Mutating a minibinder against a bacterial PadR family transcriptional regulator

Target sequence: MEDLERQLKRGTLEMILLHMLAEEPRYGYELVSQLDERTGGAFSMKEGTLYPVLYRLEDRGLIEAEWSQPQRGVPRKYYRRTDAGTRHLEELRAQWSAFVDSVERLLASSGPARASDRSD

Starting minibinder: MARRRRELTPEEVDRIVDRWADAFRGVARRMKDFEQYDDLNRQFVRKIEEEEGLDEDDKDQVRDALHEEEDKAMRALEERRRRR

The site on this PadR family regulator includes a helical stretch from Glu47 to Asp59, helical Arg6 and Arg10, strand residues Trp67 and Lys77, and a loop from Arg72 to Pro75. The 84-residue binder meets it with its second and third helices. All structures and binding effects here are computed, and none is measured. Each design is made from the incumbent, the best design so far, and compared with it. Mutations always refer to the binder.

The first design combines E35S in helix 2 with D64M in helix 3. Scoring predicts binding far below that of the starting sequence. Binder Glu35 only grazes target Trp67, while binder Asp64 rests against target Lys46 and hydrogen bonds to the backbone of Gly48. Methionine cannot supply a comparable bond, which may matter, but the variant has no reliable pose to inspect. Neither mutation is kept.

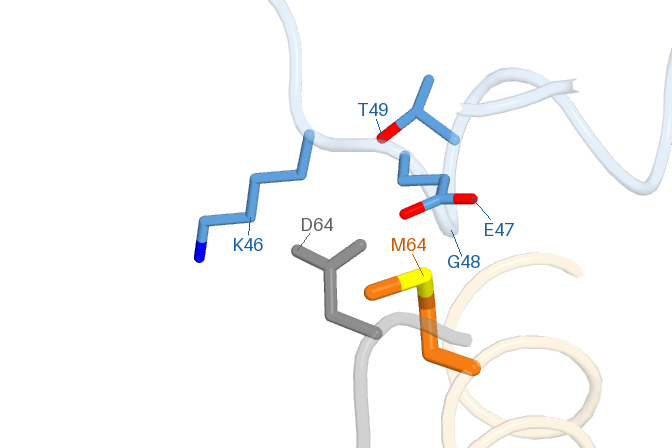
D64M beside target Lys46, Glu47, Gly48 and Thr49, with the old side chain gray, the new one orange and target residues blue. Each close-up shows one of several predicted models, with close polar atoms joined by dashes; the discussion ignores those that don't recur across predictions.

Next come Y37I in helix 2 and E78Y in helix 3. The predicted consequence is stronger binding. Position 37 has no consistent target contact with either residue. Binder Tyr78, like the glutamate before it, hydrogen bonds to the target's Gly73 backbone and lies against Gly73 and Val74. A ring may cover this loop better, though the contacts alone do not explain the gain. Both mutations enter the incumbent.

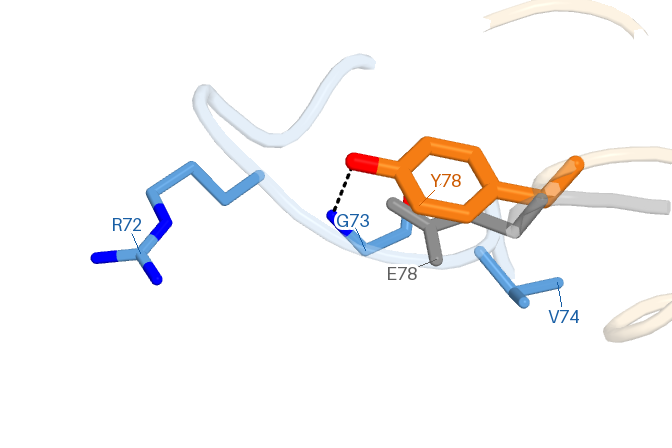
E78Y with target Arg72, Gly73 and Val74.

The D64L and H67L variant changes neighboring turns of helix 3. Its modelled binding is judged far worse. In the incumbent, Asp64 touches target Lys46, and His67 hydrogen bonds to target Glu47 while packing against it and Tyr51. Leucines strip the polar groups from both positions, and no dependable pose emerges. The pair is dropped.

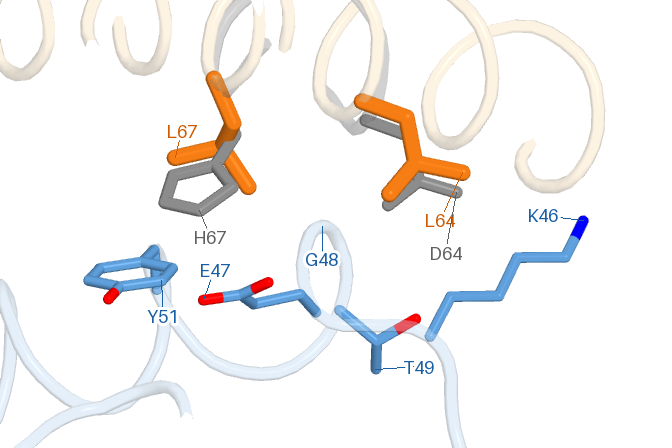
H67L and D64L with target Lys46, Glu47, Gly48, Thr49 and Tyr51.

With E56R and Y78F, both in helix 3, the binder is expected to be far looser than the incumbent. Glu56 has only marginal contact with target Arg10. Its arginine replacement forms a salt bridge with target Glu2 but brings a positive charge close to Arg10. Phe78 still covers target Gly73 and Val74 but, lacking a hydroxyl, loses the backbone hydrogen bond. The pose shifts, and either mutation could be responsible. Neither is retained.

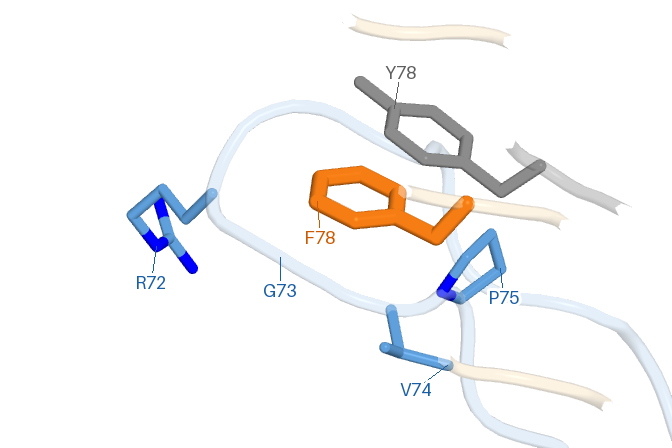
Y78F with the target loop from Arg72 to Pro75.

Scoring of F34H, in helix 2, puts its predicted binding about level with the incumbent. Phe34 sits against target Trp67, Val74 and Pro75. Histidine keeps Trp67 and Pro75 but loses Val74, so a smaller, more polar ring seems adequate on this hydrophobic patch. Phe34 stays.

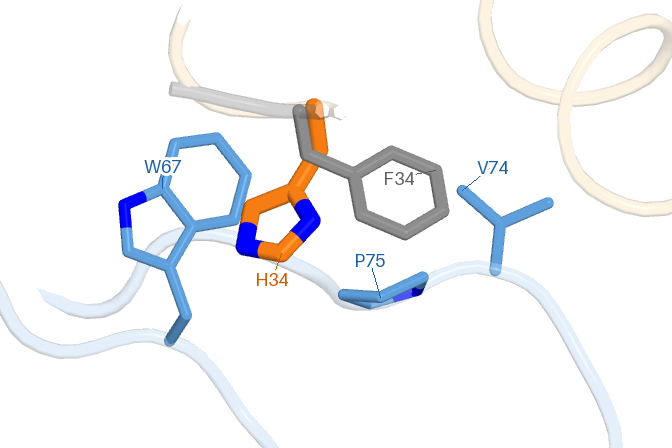
F34H with target Trp67, Val74 and Pro75.

The next design pairs D38G in helix 2 with Y78H. The computed effect is greatly weakened binding. Asp38 hydrogen bonds to target Tyr55, packs against Trp67 and Lys77, and forms a salt bridge with Lys77. Glycine removes that side chain and tends to destabilize helices, while histidine shortens the ring that reaches target Gly73. No pose is trustworthy enough to separate these effects, and both mutations are discarded.

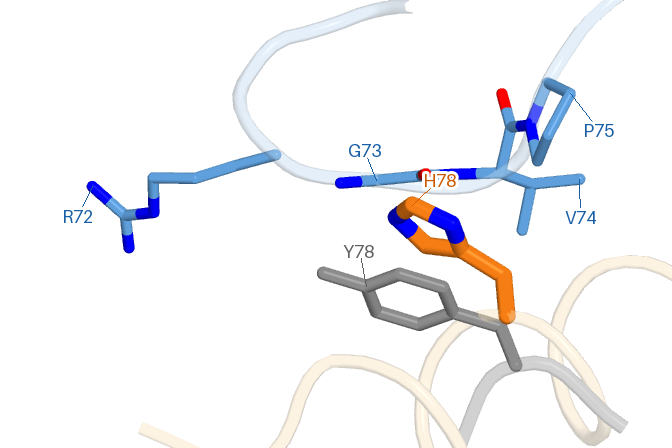
Y78H laid onto the earlier design's pose, with target Arg72, Gly73, Val74 and Pro75.

A variant carrying F34Y and D64N is compared next, and its predicted binding is better. Tyr34 keeps the phenylalanine's contacts with target Trp67, Val74 and Pro75. Where Asp64 only touches target Lys46, Asn64 also packs against Gly48 and hydrogen bonds to its backbone and to Thr49. An amide can both donate and accept hydrogen bonds, which plausibly suits this spot, though its share of the gain is not isolated. Binder Asp60 also gains a bond to target Thr49, while binder His67 loses its bond to target Glu47. Both mutations are carried forward.

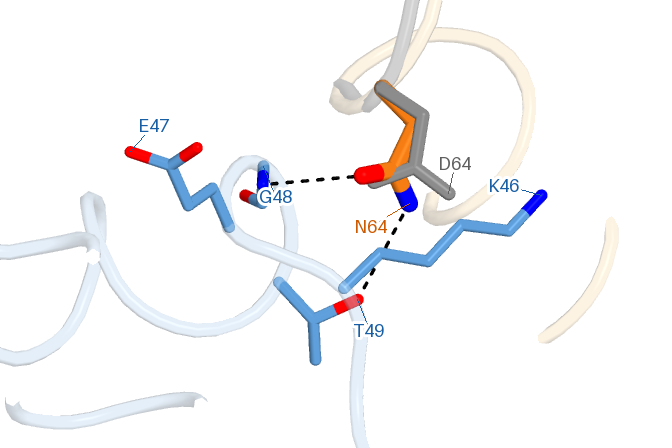
D64N with target Lys46, Glu47, Gly48 and Thr49.

E35P together with D71H, in helix 3, gives a binder predicted to be tighter than the incumbent. Glu35, which by now hydrogen bonds to target Trp67, gives way to a proline that packs against it, a common pairing with aromatic rings. Asp71 merely brushes target Arg76, and His71 has no lasting contact. Elsewhere, binder Asp38 adds a backbone hydrogen bond with target Tyr55, binder Glu56 bridges to target Arg10, and binder His67 regains its bond to target Glu47, although Tyr78 leaves target Val74. The benefit may be partly indirect. This design becomes the incumbent.

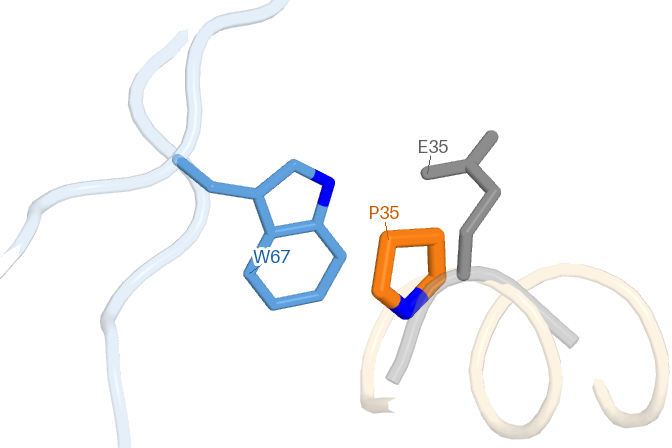
E35P with target Trp67.

Scoring places D38S below the incumbent in predicted binding. Serine still touches target Trp67 and hydrogen bonds to Lys77, but the aspartate's salt bridge and its bonds to target Tyr55 are gone. A short neutral side chain apparently cannot replace a carboxylate that serves both partners. Asp38 is retained.

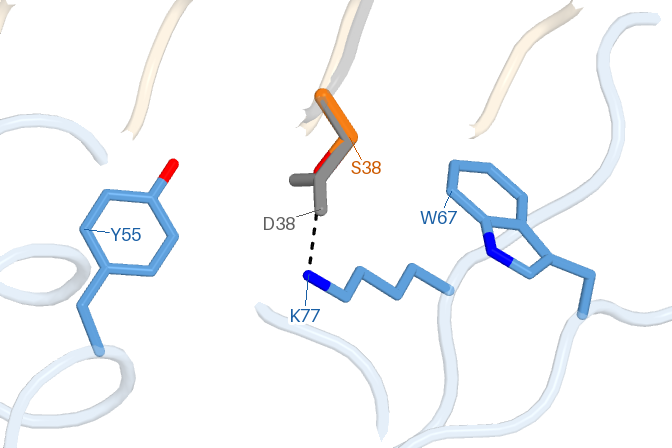
D38S with target Tyr55, Trp67 and Lys77.

R42Q in helix 2 is combined with D57N in helix 3, and the expected result is weaker binding. Gln42 keeps the arginine's packing on target Tyr55 and removes a positive charge near Lys77, but forfeits the salt bridges to Glu58 and Asp59. Asn57 loses the aspartate's bridge to target Arg6. The Asp38 backbone bond and Glu56 bridge also disappear. Lost charge pairing is a likely cause, with neither position singled out. The incumbent stands.

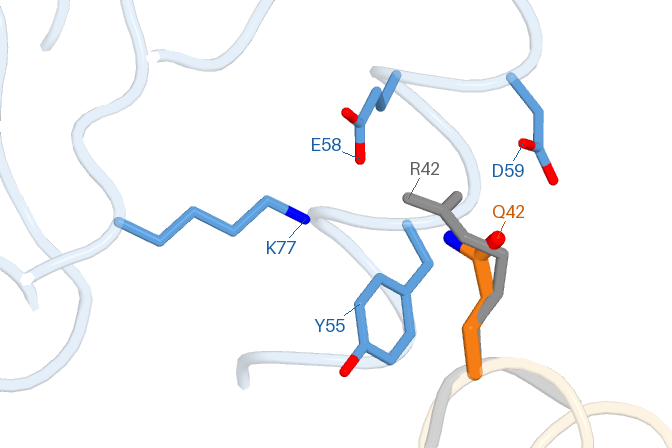
R42Q with target Tyr55, Glu58, Asp59 and Lys77.

The D38F variant is scored next, and its modelled binding is worse. The ring packs against target Tyr51, Tyr55, Trp67 and Lys77, but makes none of the aspartate's polar bonds. Binder Arg42 gains a hydrogen bond to the target's Tyr55 backbone, while the Glu56 bridge and binder Met74's contact with target Trp67 lapse. Broader packing seems not to repay the loss of the carboxylate, and the mutation is dropped.

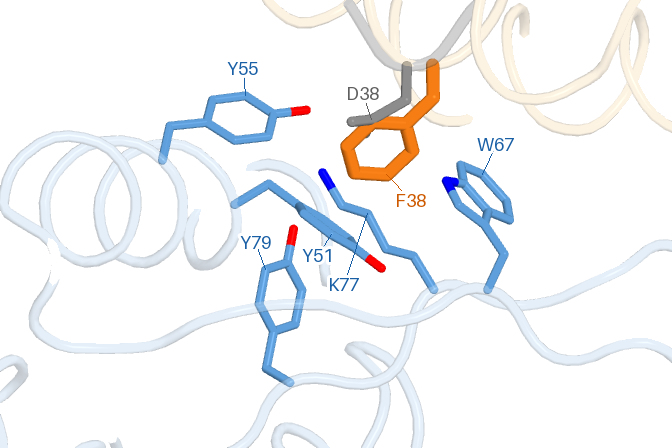
D38F with target Tyr51, Tyr55, Trp67, Lys77 and Tyr79.

With N41F in helix 2 and E56Y, the binder is predicted to be much looser. Asn41 hydrogen bonds to target Tyr55 and rests against it, while Glu56 packs and pairs with target Arg10. Bulky rings would remove that bond and charge pair and might crowd the interface, but without a credible pose this remains a guess. Neither is kept.

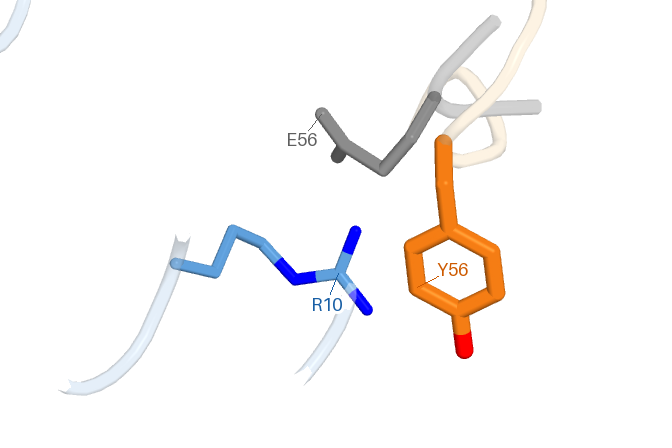
E56Y with target Arg10.

Scoring of E70D, in helix 3, predicts binding roughly equal to the incumbent's. Glu70 hardly reaches target Tyr55, and the shorter aspartate has no regular contact, as fits a peripheral position. The Glu56 bridge and binder Asn64's bond to target Thr49 also vanish without evident cost. Glu70 stays.

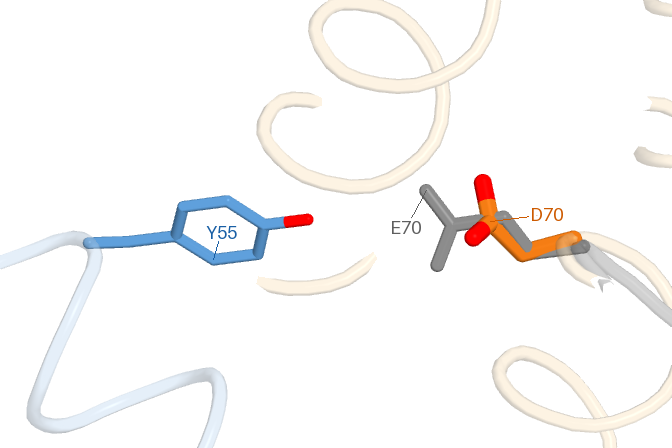
E70D with target Tyr55.

D38P and N64M are introduced together, and computed binding weakens sharply. Pro38 keeps only the contact with target Trp67 and may distort its helix. Met64 touches target Gly48 and Pro52 without the asparagine's hydrogen bonds. The binder shifts: Tyr34 leaves target Trp67 and Val74 for Gln69, Pro35 leaves Trp67, and Asp60 meets target Pro52 and bridges to Arg56. The original polar residues may help hold the helices in register. Both mutations are rejected.

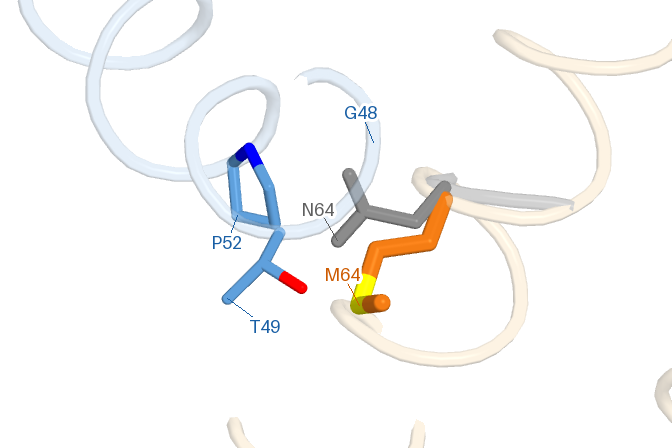
N64M with target Gly48, Thr49 and Pro52, the old binder laid onto the new pose.

Another variant at these positions carries D38T and N64T. Its predicted binding is judged far worse. Thr38 packs against target Trp67 and Lys77 with no salt bridge or bond to Tyr55, and Thr64 scarcely reaches target Gly48. Binder Tyr78 does regain target Val74. Polarity alone appears insufficient, perhaps because threonine is short and branches close to the backbone. The incumbent is unchanged.

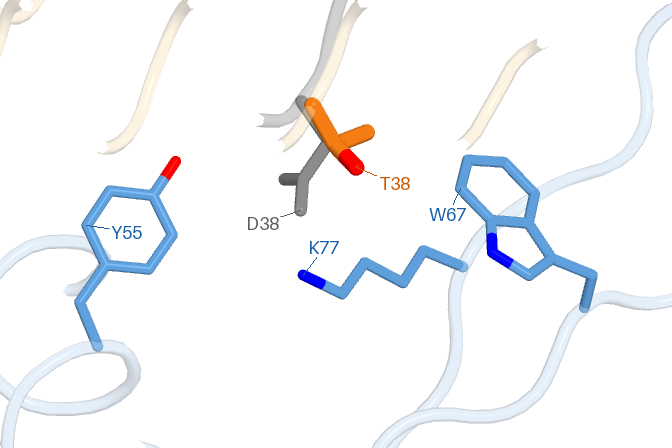
D38T with target Tyr55, Trp67 and Lys77.

With H67L and R75W, both in helix 3, the binder is expected to be about on par with the incumbent. Leu67 still packs against target Glu47 and Tyr51 but loses the histidine's hydrogen bond and its Gly48 contact. Trp75 lies against target Gly73 and Val74, where arginine only skims Val74. The Asp38 backbone bond and Glu56 bridge drop out. The mutations may offset each other, but tolerance of leucine here points toward D64L as the greater problem in the earlier leucine pair. Neither is adopted.

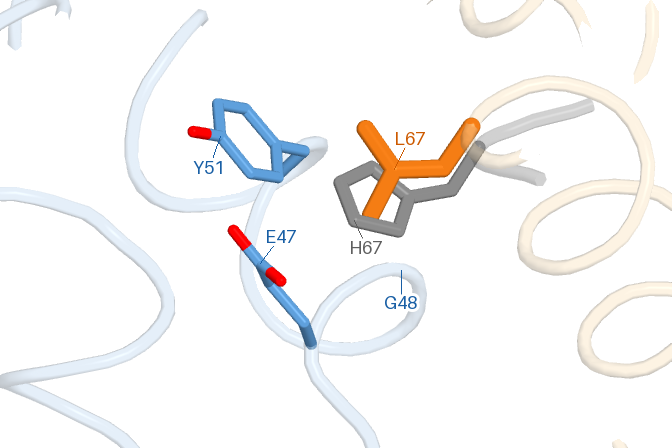
H67L with target Glu47, Gly48 and Tyr51.

Scoring of R63F, in helix 3, places its predicted binding above the incumbent. Arg63 packs against target Pro52 but holds a positive charge near target Arg10. Phenylalanine keeps the proline contact without that charge, and binder Tyr78 recovers target Val74. Relief of repulsion and a nonpolar face against the proline are the likely reasons. The mutation is kept.

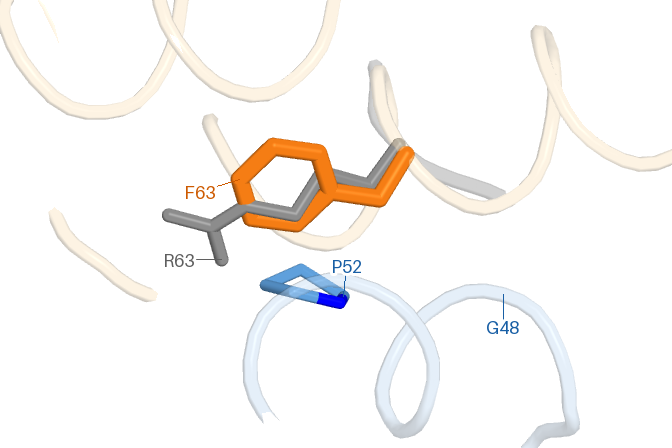
R63F with target Gly48 and Pro52.

This incumbent is the best design overall, predicted to bind far better than the start. It carries F34Y, E35P, Y37I, R63F, D64N, D71H and E78Y, of which only R63F is assessed alone.

Final minibinder: MARRRRELTPEEVDRIVDRWADAFRGVARRMKDYPQIDDLNRQFVRKIEEEEGLDEDDKDQVFNALHEEEHKAMRALYERRRRR

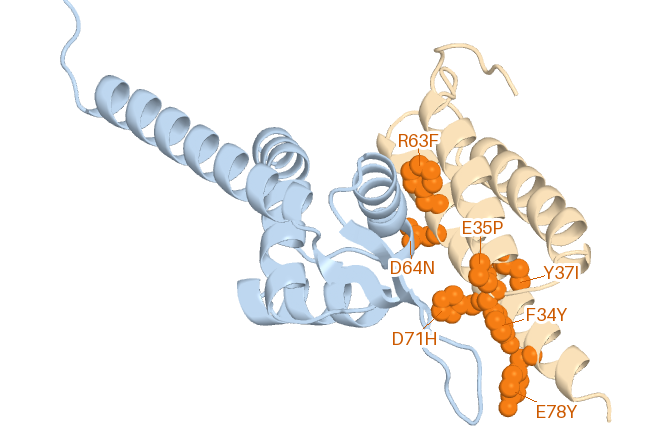
The whole final complex, with the target pale blue, the binder pale orange and side chains that differ from the start as orange spheres.

On helix 2, the predictions favor aspartate at binder position 38, engaging target Tyr55 and Lys77. Serine and phenylalanine each do worse alone, and every paired replacement does far worse. The favored design also keeps Asn41 on target Tyr55 and complementary charges: Arg42 with target Glu58 and Asp59, Arg46 with Asp59, and Glu49 with Arg56. A ring at 34 and proline at 35 cover the target's Trp67 patch.

On helix 3, the predictions favor asparagine at 64, bonded to target Gly48 and Thr49, and phenylalanine at 63 against target Pro52. Acidic residues at 56 and 57 face target Arg10 and Arg6, and tyrosine at 78 covers the target loop while bonding to the Gly73 backbone. Positions 67, 70 and 75 appear more forgiving. Judging partly from paired mutations, the predictions argue against losing the carboxylate at 38, placing hydrophobic residues or threonine at 64, removing established charge pairs, and bringing positive charge near target Arg10.